Scientist: The target is 6-O-methylguanine DNA methyltransferase from Corallococcus: MPPKKPAEPLPFSENVMRQVRTIPRGQVRSYAQVALYAGRPGAARGVGRELKHLPGQATQVPWWRVIRSDGTLAPPVAHEQAKRLRAEGVTVNQRGQVFRVALDKARDD

The starting binder is a nanobody, with both chains numbered sequentially: QLQLVESGGGLVQAGGSMRLSCAASRNIFLVEMGWHRQAPGKQRELVAKIAFSSTTYADSVKGRFTISRDNTKNTVYLQMNSLKVEDTAVYYCAARILFDEEYYWGQGTQVTVSS

Folding the sequences together gives this model.
């Protein structure tokens, strides 16, 4: 079987999805961390752009495990994201319209 | 980047019903969709919004209006029942995409409720 030689490096979009798939249940990563691990440090907004194109049935990509660097959840999806994270044992606090993951508390154990 | 096209507006008598539609130019999976309205001389106000299964309504429309969406058609709907003259306004579809701080707006559709 001859090896298939890729003509181009993998796109950033593919690398983002690969990195997000590696986030274990009950853990979170920031957009900046995903960008770094996908090979583009500083491209946190680029990670968001790739995730917003997910089809509605892409349940194998755990987009809800990606949060802002300050621990907050993105407002358009915060209620659903909090619901999914809580089902995985992640503590998510709500004050008004702001949802925040309790990262220090999750790491104390 | 994101285009929104409203339809379904027009003239309706008080007590009647009307359904507005808003078609988006892309999938709305990670998008908060909503309806705002602006009556003459008034500020634009939120009417209803939806993200996934989470909905929010203005107090003035609760129990009368229902927002829903069809992700397969990238479309959001506003079912307006028991319409009142005070519901007369231009209704705007709005979208807030994950990581954008700006709203994307449709052109608006006129709803006129006659007594």
């Amino acid at each position: 079987m001859p090896p298939k030689k890729p003509a181009e490096p993998l796109p950033f979009s593919e690398n983002v999805m690969r990195q997000v798939r590696t986030i274990p249940r009950g853990q979170v990563r920031s957009y900046a961390q995903v960008a770094l691990y996908a090979g583009r440090p500083g491209a946190a907004r680029g990670v968001g752009r790739e995730l917003k194109h997910l089809p509605g049935q892409a349940t194998q990509v755990p987009w809800w495990r990606v949060i802002r660097s300050d621990g907050t959840l993105a407002p358009p999806v915060a209620h659903e994201q909090a619901k999914r994270l809580r089902a995985e044992g992640v503590t998510v606090n709500q004050r008004g319209q702001v949802f925040r993951v309790a990262l220090d508390k999750a790491r104390d154990d | 980047q994101l285009q929104l096209v409203e339809s379904g507006g027009g003239l309706v008598q008080a007590g009647g019903s009307m359904r507005l539609s808003c078609a988006a130019s892309r999938n709305i999976f990670l998008v908060e969709m909503g309806w705002h309205r602006q009556a003459p001389g008034k500020q634009r106000e939120l009417v209803a919004k939806i993200a996934f299964s989470s909905t929010t309504y203005a107090d003035s429309v609760k129990g009368r209006f229902t927002i829903s969406r069809d992700n397969t058609k990238n479309t959001v709907y506003l079912q307006m029942n028991s319409l009142k003259v005070e519901d007369t306004a231009v209704y705007y579809c709005a979208a807030r995409i994950l990581f954008d701080e700006e709203y994307y707006w449709g052109q608006g559709t006129q709803v006129t409720v006659s007594s």

Colleague: Every structure here is predicted, and every binding outcome is computed from those structures rather than measured.

Scientist: The first candidate is F52K, in the binder's CDR2. F52 rests against the target's W63, V77 and E80. What does lysine do there?

Colleague: Computed binding goes down, so the start remains the working design. The candidate cannot be placed reliably on the target. Lysine might seem a partner for the target's E80, but it probably covers W63 and V77 less well than an aromatic ring.

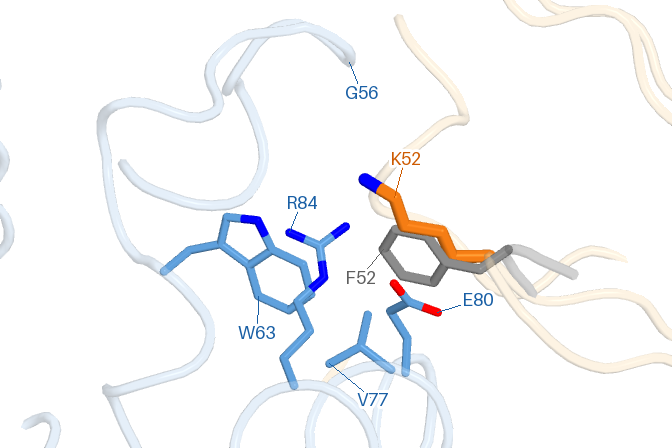
F52K overlaid on the earlier pose near target W63, V77 and E80, with the old side chain gray, the new one orange and target residues blue. Dashes in these pictures mark polar contacts in a single prediction; the text follows the consensus of the predictions, so the two can differ.

Scientist: What about E32K, F52P and L98V together? Besides F52's contacts, E32 in CDR1 touches target P76, and L98 in CDR3 touches target A74.

Colleague: The combination is predicted to be deleterious, and its pose is uncertain. It reverses a charge, swaps an aromatic ring for backbone-constraining proline and shortens a hydrophobic side chain. Any of these could contribute.

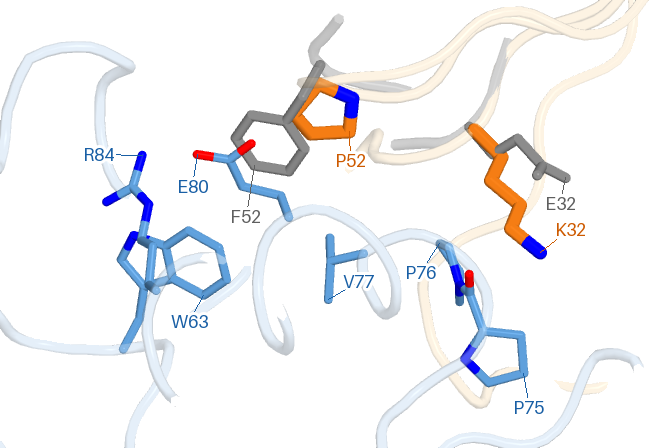
F52P and E32K overlaid on the earlier pose, near target W63, P76 and V77.

Scientist: R96 in CDR3 lies against the target's P76. How does R96L fare?

Colleague: It scores below the working design. There is no dependable pose to interpret, but arginine's long side chain may reach that proline in a way leucine cannot.

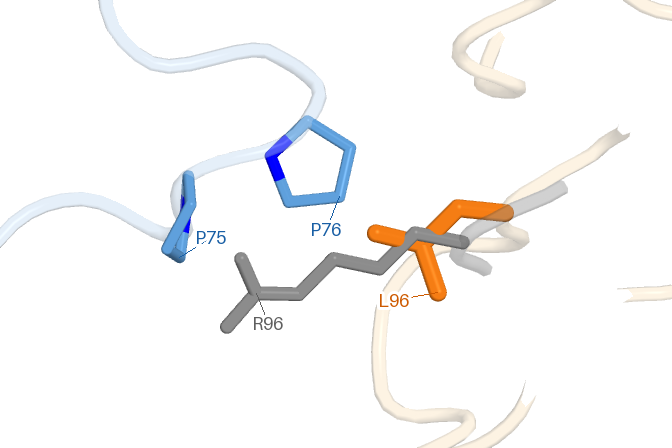
R96L beside target P75 and P76.

Scientist: Consider F29N, F99N and D100N. In CDR1, F29 contacts target L54, P55, G56 and W63. In CDR3, F99 meets target Y31 and G48, while D100 grazes target K52.

Colleague: Together they are predicted to destabilize the complex, and no clear binding arrangement emerges. Trading two aromatic rings for small polar amides plausibly costs nonpolar packing, though the three edits cannot be separated.

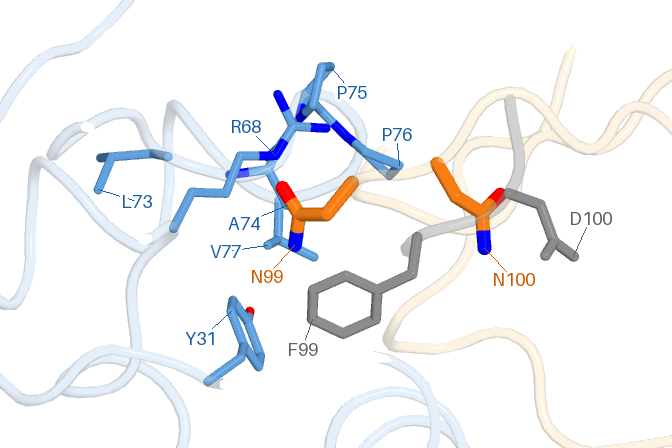
F99N and D100N overlaid on the earlier pose, near target Y31, R68 and A74.

Scientist: And R96V, at the arginine touching target P76?

Colleague: Computed binding falls, so R96 stays. The new contacts cannot be assigned with confidence. Valine and leucine both lack arginine's length and charge, which suggests that hydrophobicity alone is insufficient here.

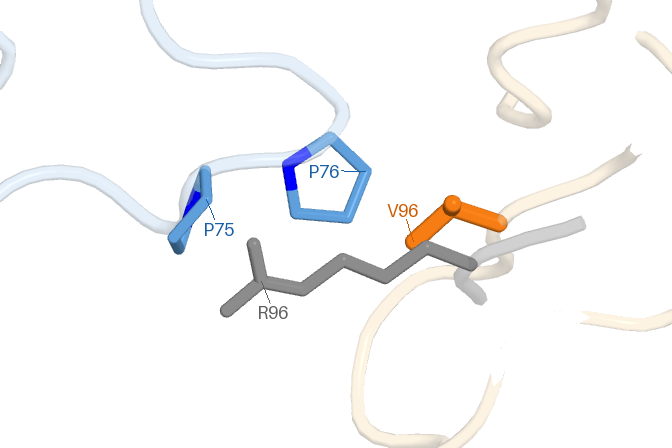
R96V beside target P75 and P76.

Scientist: What happens with F99L, replacing the ring that sits against target Y31 and G48?

Colleague: It is predicted to be beneficial and becomes the working design. L99 keeps target Y31, adds packing against target R45 and R68, and makes a backbone hydrogen bond to R45. The binder's L98 trades target A74 for G48, while F29 loses target L54 and P55. The smaller side chain may let CDR3 settle more comfortably.

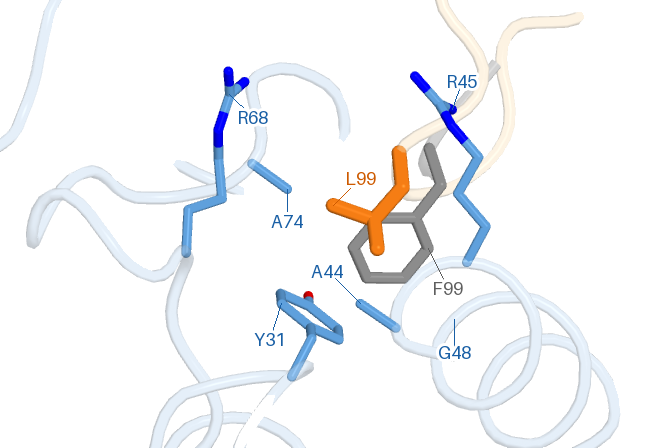
F99L among target Y31, R45, G48 and R68.

Scientist: With L99 now against target Y31, R45 and R68, what does L99T do?

Colleague: Computed binding drops sharply, and leucine is kept. The candidate's placement is unreliable. With the surrounding loop as it stands, short, polar threonine may be unable to replace leucine's packing.

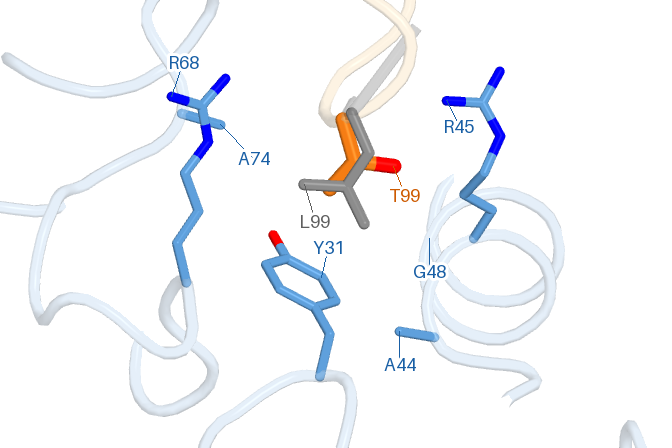
L99T among target Y31, R45, G48 and R68.

Scientist: The binder's S54, in CDR2, only brushes target H79. How about S54H?

Colleague: That scores far above the working design and is carried forward. H54 both packs against target H79 and hydrogen-bonds to it, probably because the larger polar ring spans a gap that serine leaves. Elsewhere, binder N27 gains a hydrogen bond to the backbone of target L54, and L99 shifts its packing from target R45 and R68 to G48.

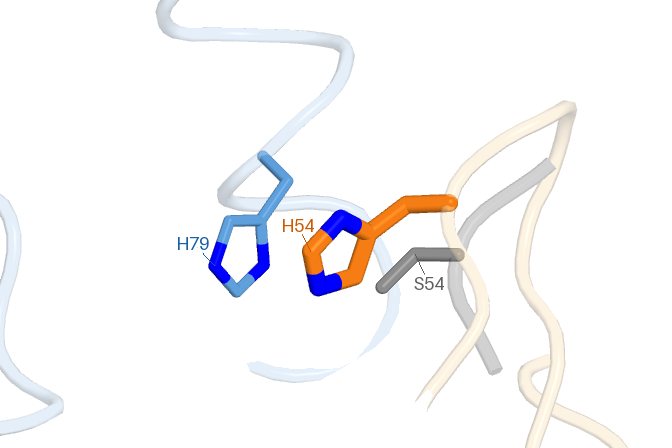
S54H beside target H79.

Scientist: E32 sits against target P76. What is the prediction for E32F?

Colleague: It is predicted to be deleterious. F32 has no consistent target contact, and the binder shifts. Its N27 exchanges the bond to target L54 for hydrogen bonds to Q57 and the G56 backbone, plus packing on P55. Binder L30 loses target L51 and W63, which may outweigh those gains.

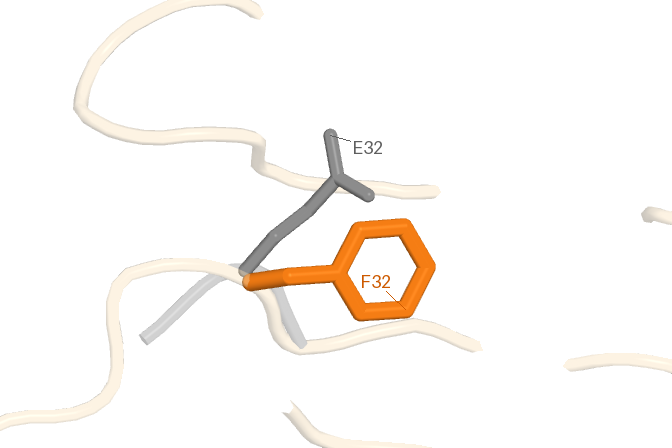
E32F with the old binder overlaid on the new pose and no target residue near enough to draw.

Scientist: L30 in CDR1 nestles against target L51, W63 and V77. What about L30W?

Colleague: It is predicted to destabilize the complex greatly, and no trustworthy pose results. Tryptophan's double ring is probably too bulky for the space that leucine occupies.

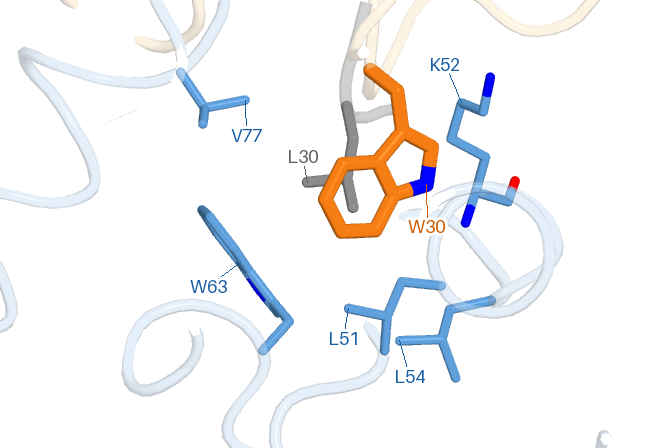
L30W among target L51, W63 and V77.

Scientist: Returning to the glutamate against target P76, how does E32D do?

Colleague: It scores far below the working design, so E32 stays. D32 has the same charge and still touches target P76, so the contacts do not explain the loss. Glutamate's extra length may matter to the local geometry.

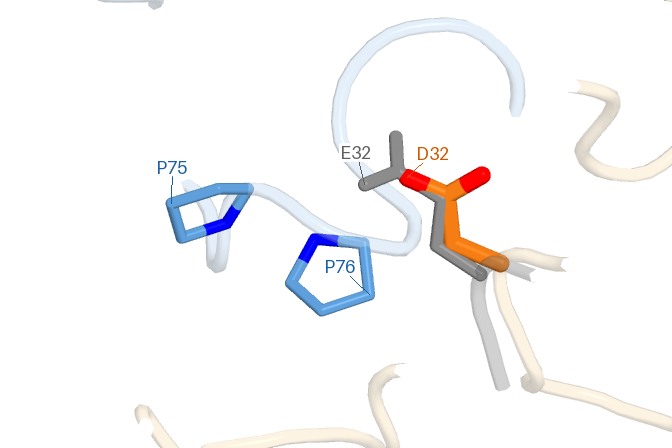
E32D beside target P75 and P76.

Scientist: And L30F, at the leucine touching target L51, W63 and V77?

Colleague: Computed binding goes down. F30 retains those partners and adds target K52 and L54, but binder N27 loses its hydrogen bond to the L54 backbone. The ring may nudge CDR1 out of position, so touching more residues need not mean fitting better.

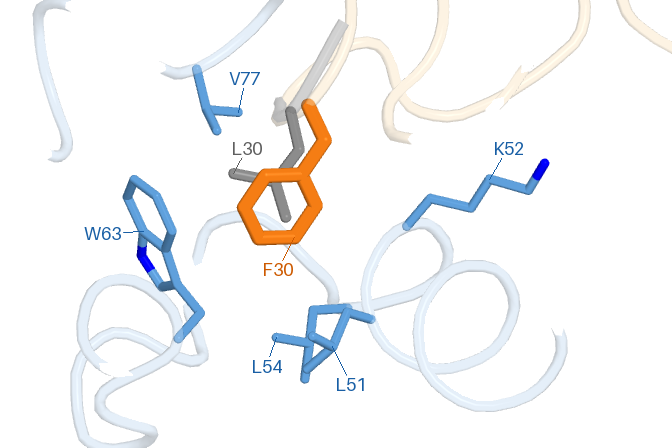
L30F among target L51, K52, L54, W63 and V77.

Scientist: F29 currently lies against target G56 and W63. What does F29M give?

Colleague: It scores below the working design. M29 only skims target L54 and P55. Binder L30 picks up target K52, while N27 loses its bond to the target backbone. A flexible methionine probably covers this surface less well than a flat ring.

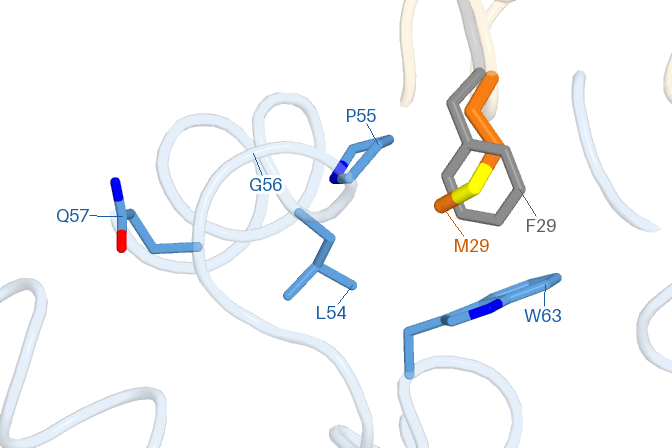
F29M near target L54, P55, G56 and W63.

Scientist: Take V31S, I97Y and L99T together. V31 in CDR1 has no stable target contact, and I97 in CDR3 touches target K52. L99 contacts target Y31 and G48, with a backbone hydrogen bond to R45.

Colleague: Computed binding goes up, and all three edits enter the working design. S31 lightly touches target V77, Y97 spans target K52 and H53, and T99 keeps only target Y31. In CDR1, R26 now packs against target H53, and N27 moves its hydrogen bond from the backbone of target L54 to that of H53. L30 gains target K52 but loses L51, and F29 loses target W63.

The contacts gathering around target H53 may explain the gain, but no single edit can take credit. L99T alone is predicted to be strongly deleterious in an earlier background, so its cost seems to depend on context or to be offset here.

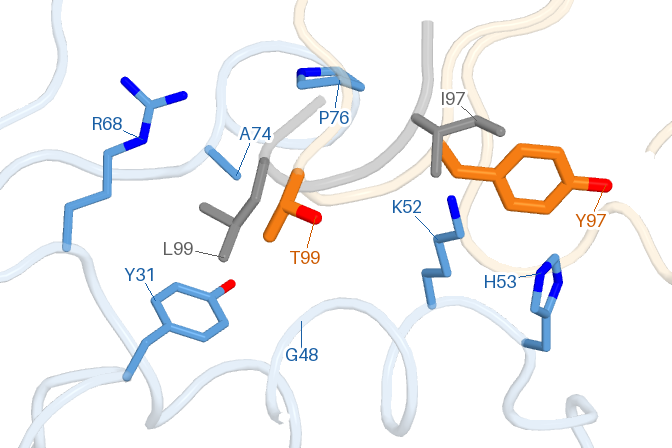
L99T and I97Y near target Y31, K52 and H53.

Scientist: What about H54D, Y97I and L98F? H54 rests on target H79, Y97 on target K52 and H53, and L98 now on target L51 and K52.

Colleague: This candidate is predicted to be strongly deleterious. D54 puts a negative charge near the target's E80, and I97 contacts only target K52, which binder L30 loses. F98 reaches target Y31, L51, A74 and V77, while binder E101 gains a salt bridge to target R68 and contact with P75. Charge repulsion and the lost histidine contacts could outweigh these additions, though no edit is isolated.

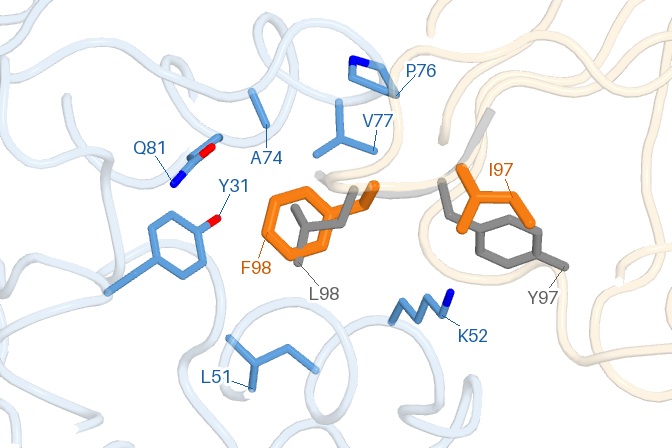
L98F and Y97I near target Y31, L51, K52, A74 and V77.

Scientist: Suppose L30F, R96L and L98F are combined. L30 now touches target K52, L54 and W63, R96 meets target P76, and L98 meets target L51 and K52.

Colleague: Computed binding falls steeply. F30 and L96 keep their predecessors' partners, and F98 adds target Y31, A74, P76 and V77. However, binder R26 and N27 both lose target H53, and F29 loses target P55. The larger rings may displace CDR1, but the arginine's removal could also contribute.

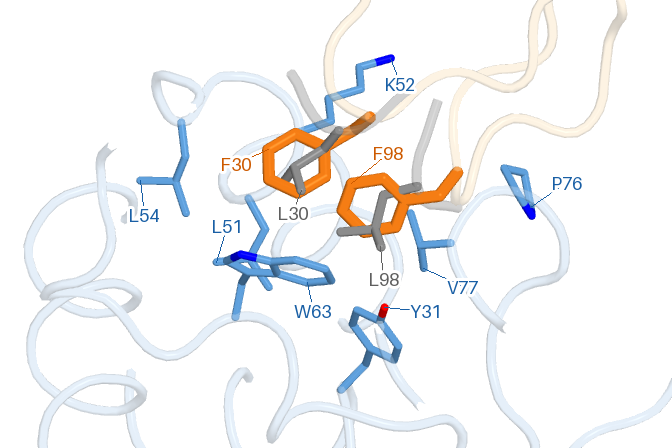
L98F and L30F among target Y31, L51, K52, L54 and W63.

Scientist: How does L98N fare alone, replacing the leucine against target L51 and K52?

Colleague: It scores far below the working design. N98 makes only glancing contact with target K52, P75 and P76. Binder R26, L30 and R96 lose target H53, L54 and P76 respectively, although N27 regains its bond to the target's L54 backbone. Leucine probably provides a hydrophobic anchor that helps seat the other contacts.

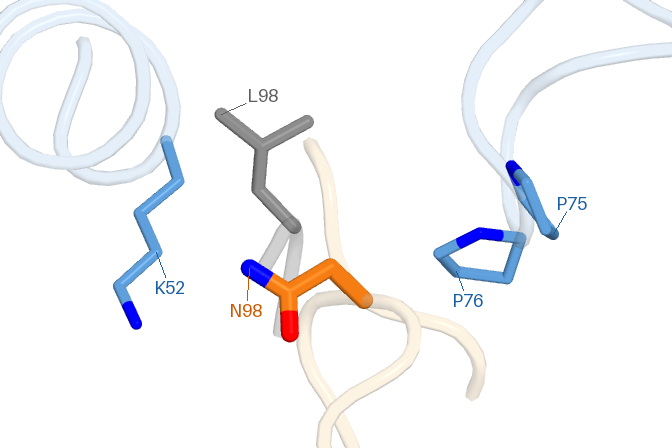
L98N near target K52, P75 and P76, with the old binder overlaid on the new pose.

Scientist: F29 now covers target P55 and G56. What does F29V do?

Colleague: It is predicted to destabilize the complex, so phenylalanine stays. V29 touches only target G56, and is probably too short to cover P55 as well.

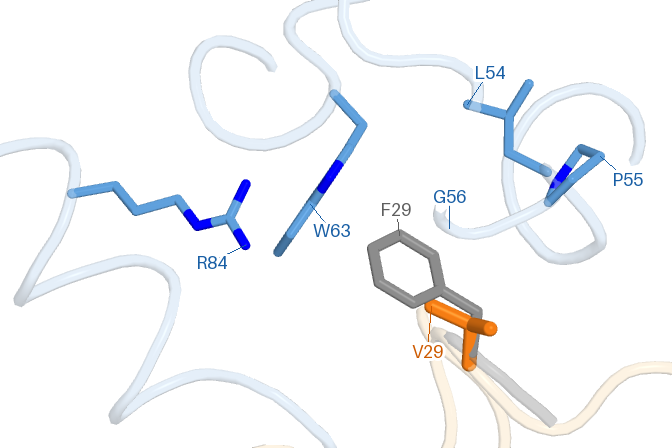
F29V near target L54, P55, G56 and W63.

Scientist: Which design ranks highest overall?

Colleague: The one carrying V31S, S54H, I97Y and F99T relative to the start. Its computed binding is far above the starting design's, and its interface is confidently predicted, including a salt bridge between binder D100 and target K52.

Its sequence is: QLQLVESGGGLVQAGGSMRLSCAASRNIFLSEMGWHRQAPGKQRELVAKIAFSHTTYADSVKGRFTISRDNTKNTVYLQMNSLKVEDTAVYYCAARYLTDEEYYWGQGTQVTVSS

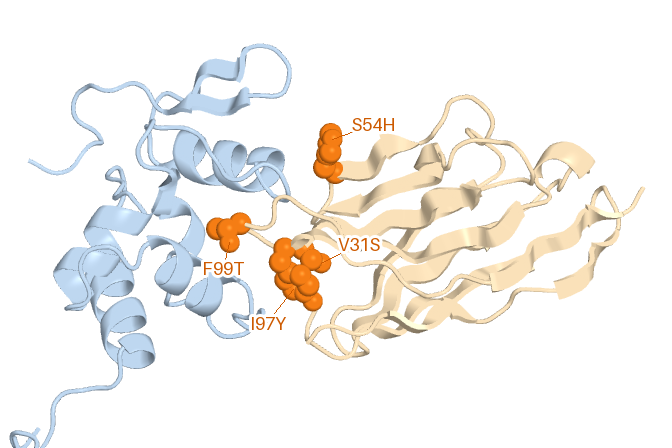
The whole final complex, with the target pale blue, the binder pale orange and side chains that differ from the start as orange spheres.

Scientist: What does this target want from a binder?

Colleague: The predictions favor hydrophobic side chains of well-matched size: F29 on target P55 and G56, L30 on target K52, L54 and W63, F52 on target W63 and V77, and L98 on target L51 and K52. They also favor the long, charged E32 and R96 against target P76, and histidine at binder position 54 against target H79, the clearest gain from a single edit.

Binder R26, N27 and Y97 converge on target H53, though Y97 is supported only as part of a set with S31 and T99. Outside that set, leucine is the preferred residue of those tried at position 99, facing target Y31.

The predictions argue against aromatic rings at binder position 30, giving up the rings at 29 or 52, a small polar residue at 98, and shortening 32 or 96. More tentatively, they disfavor an acidic residue near target E80. Added contacts alone are a poor guide, since several candidates gain them while losing CDR1 contacts and score lower.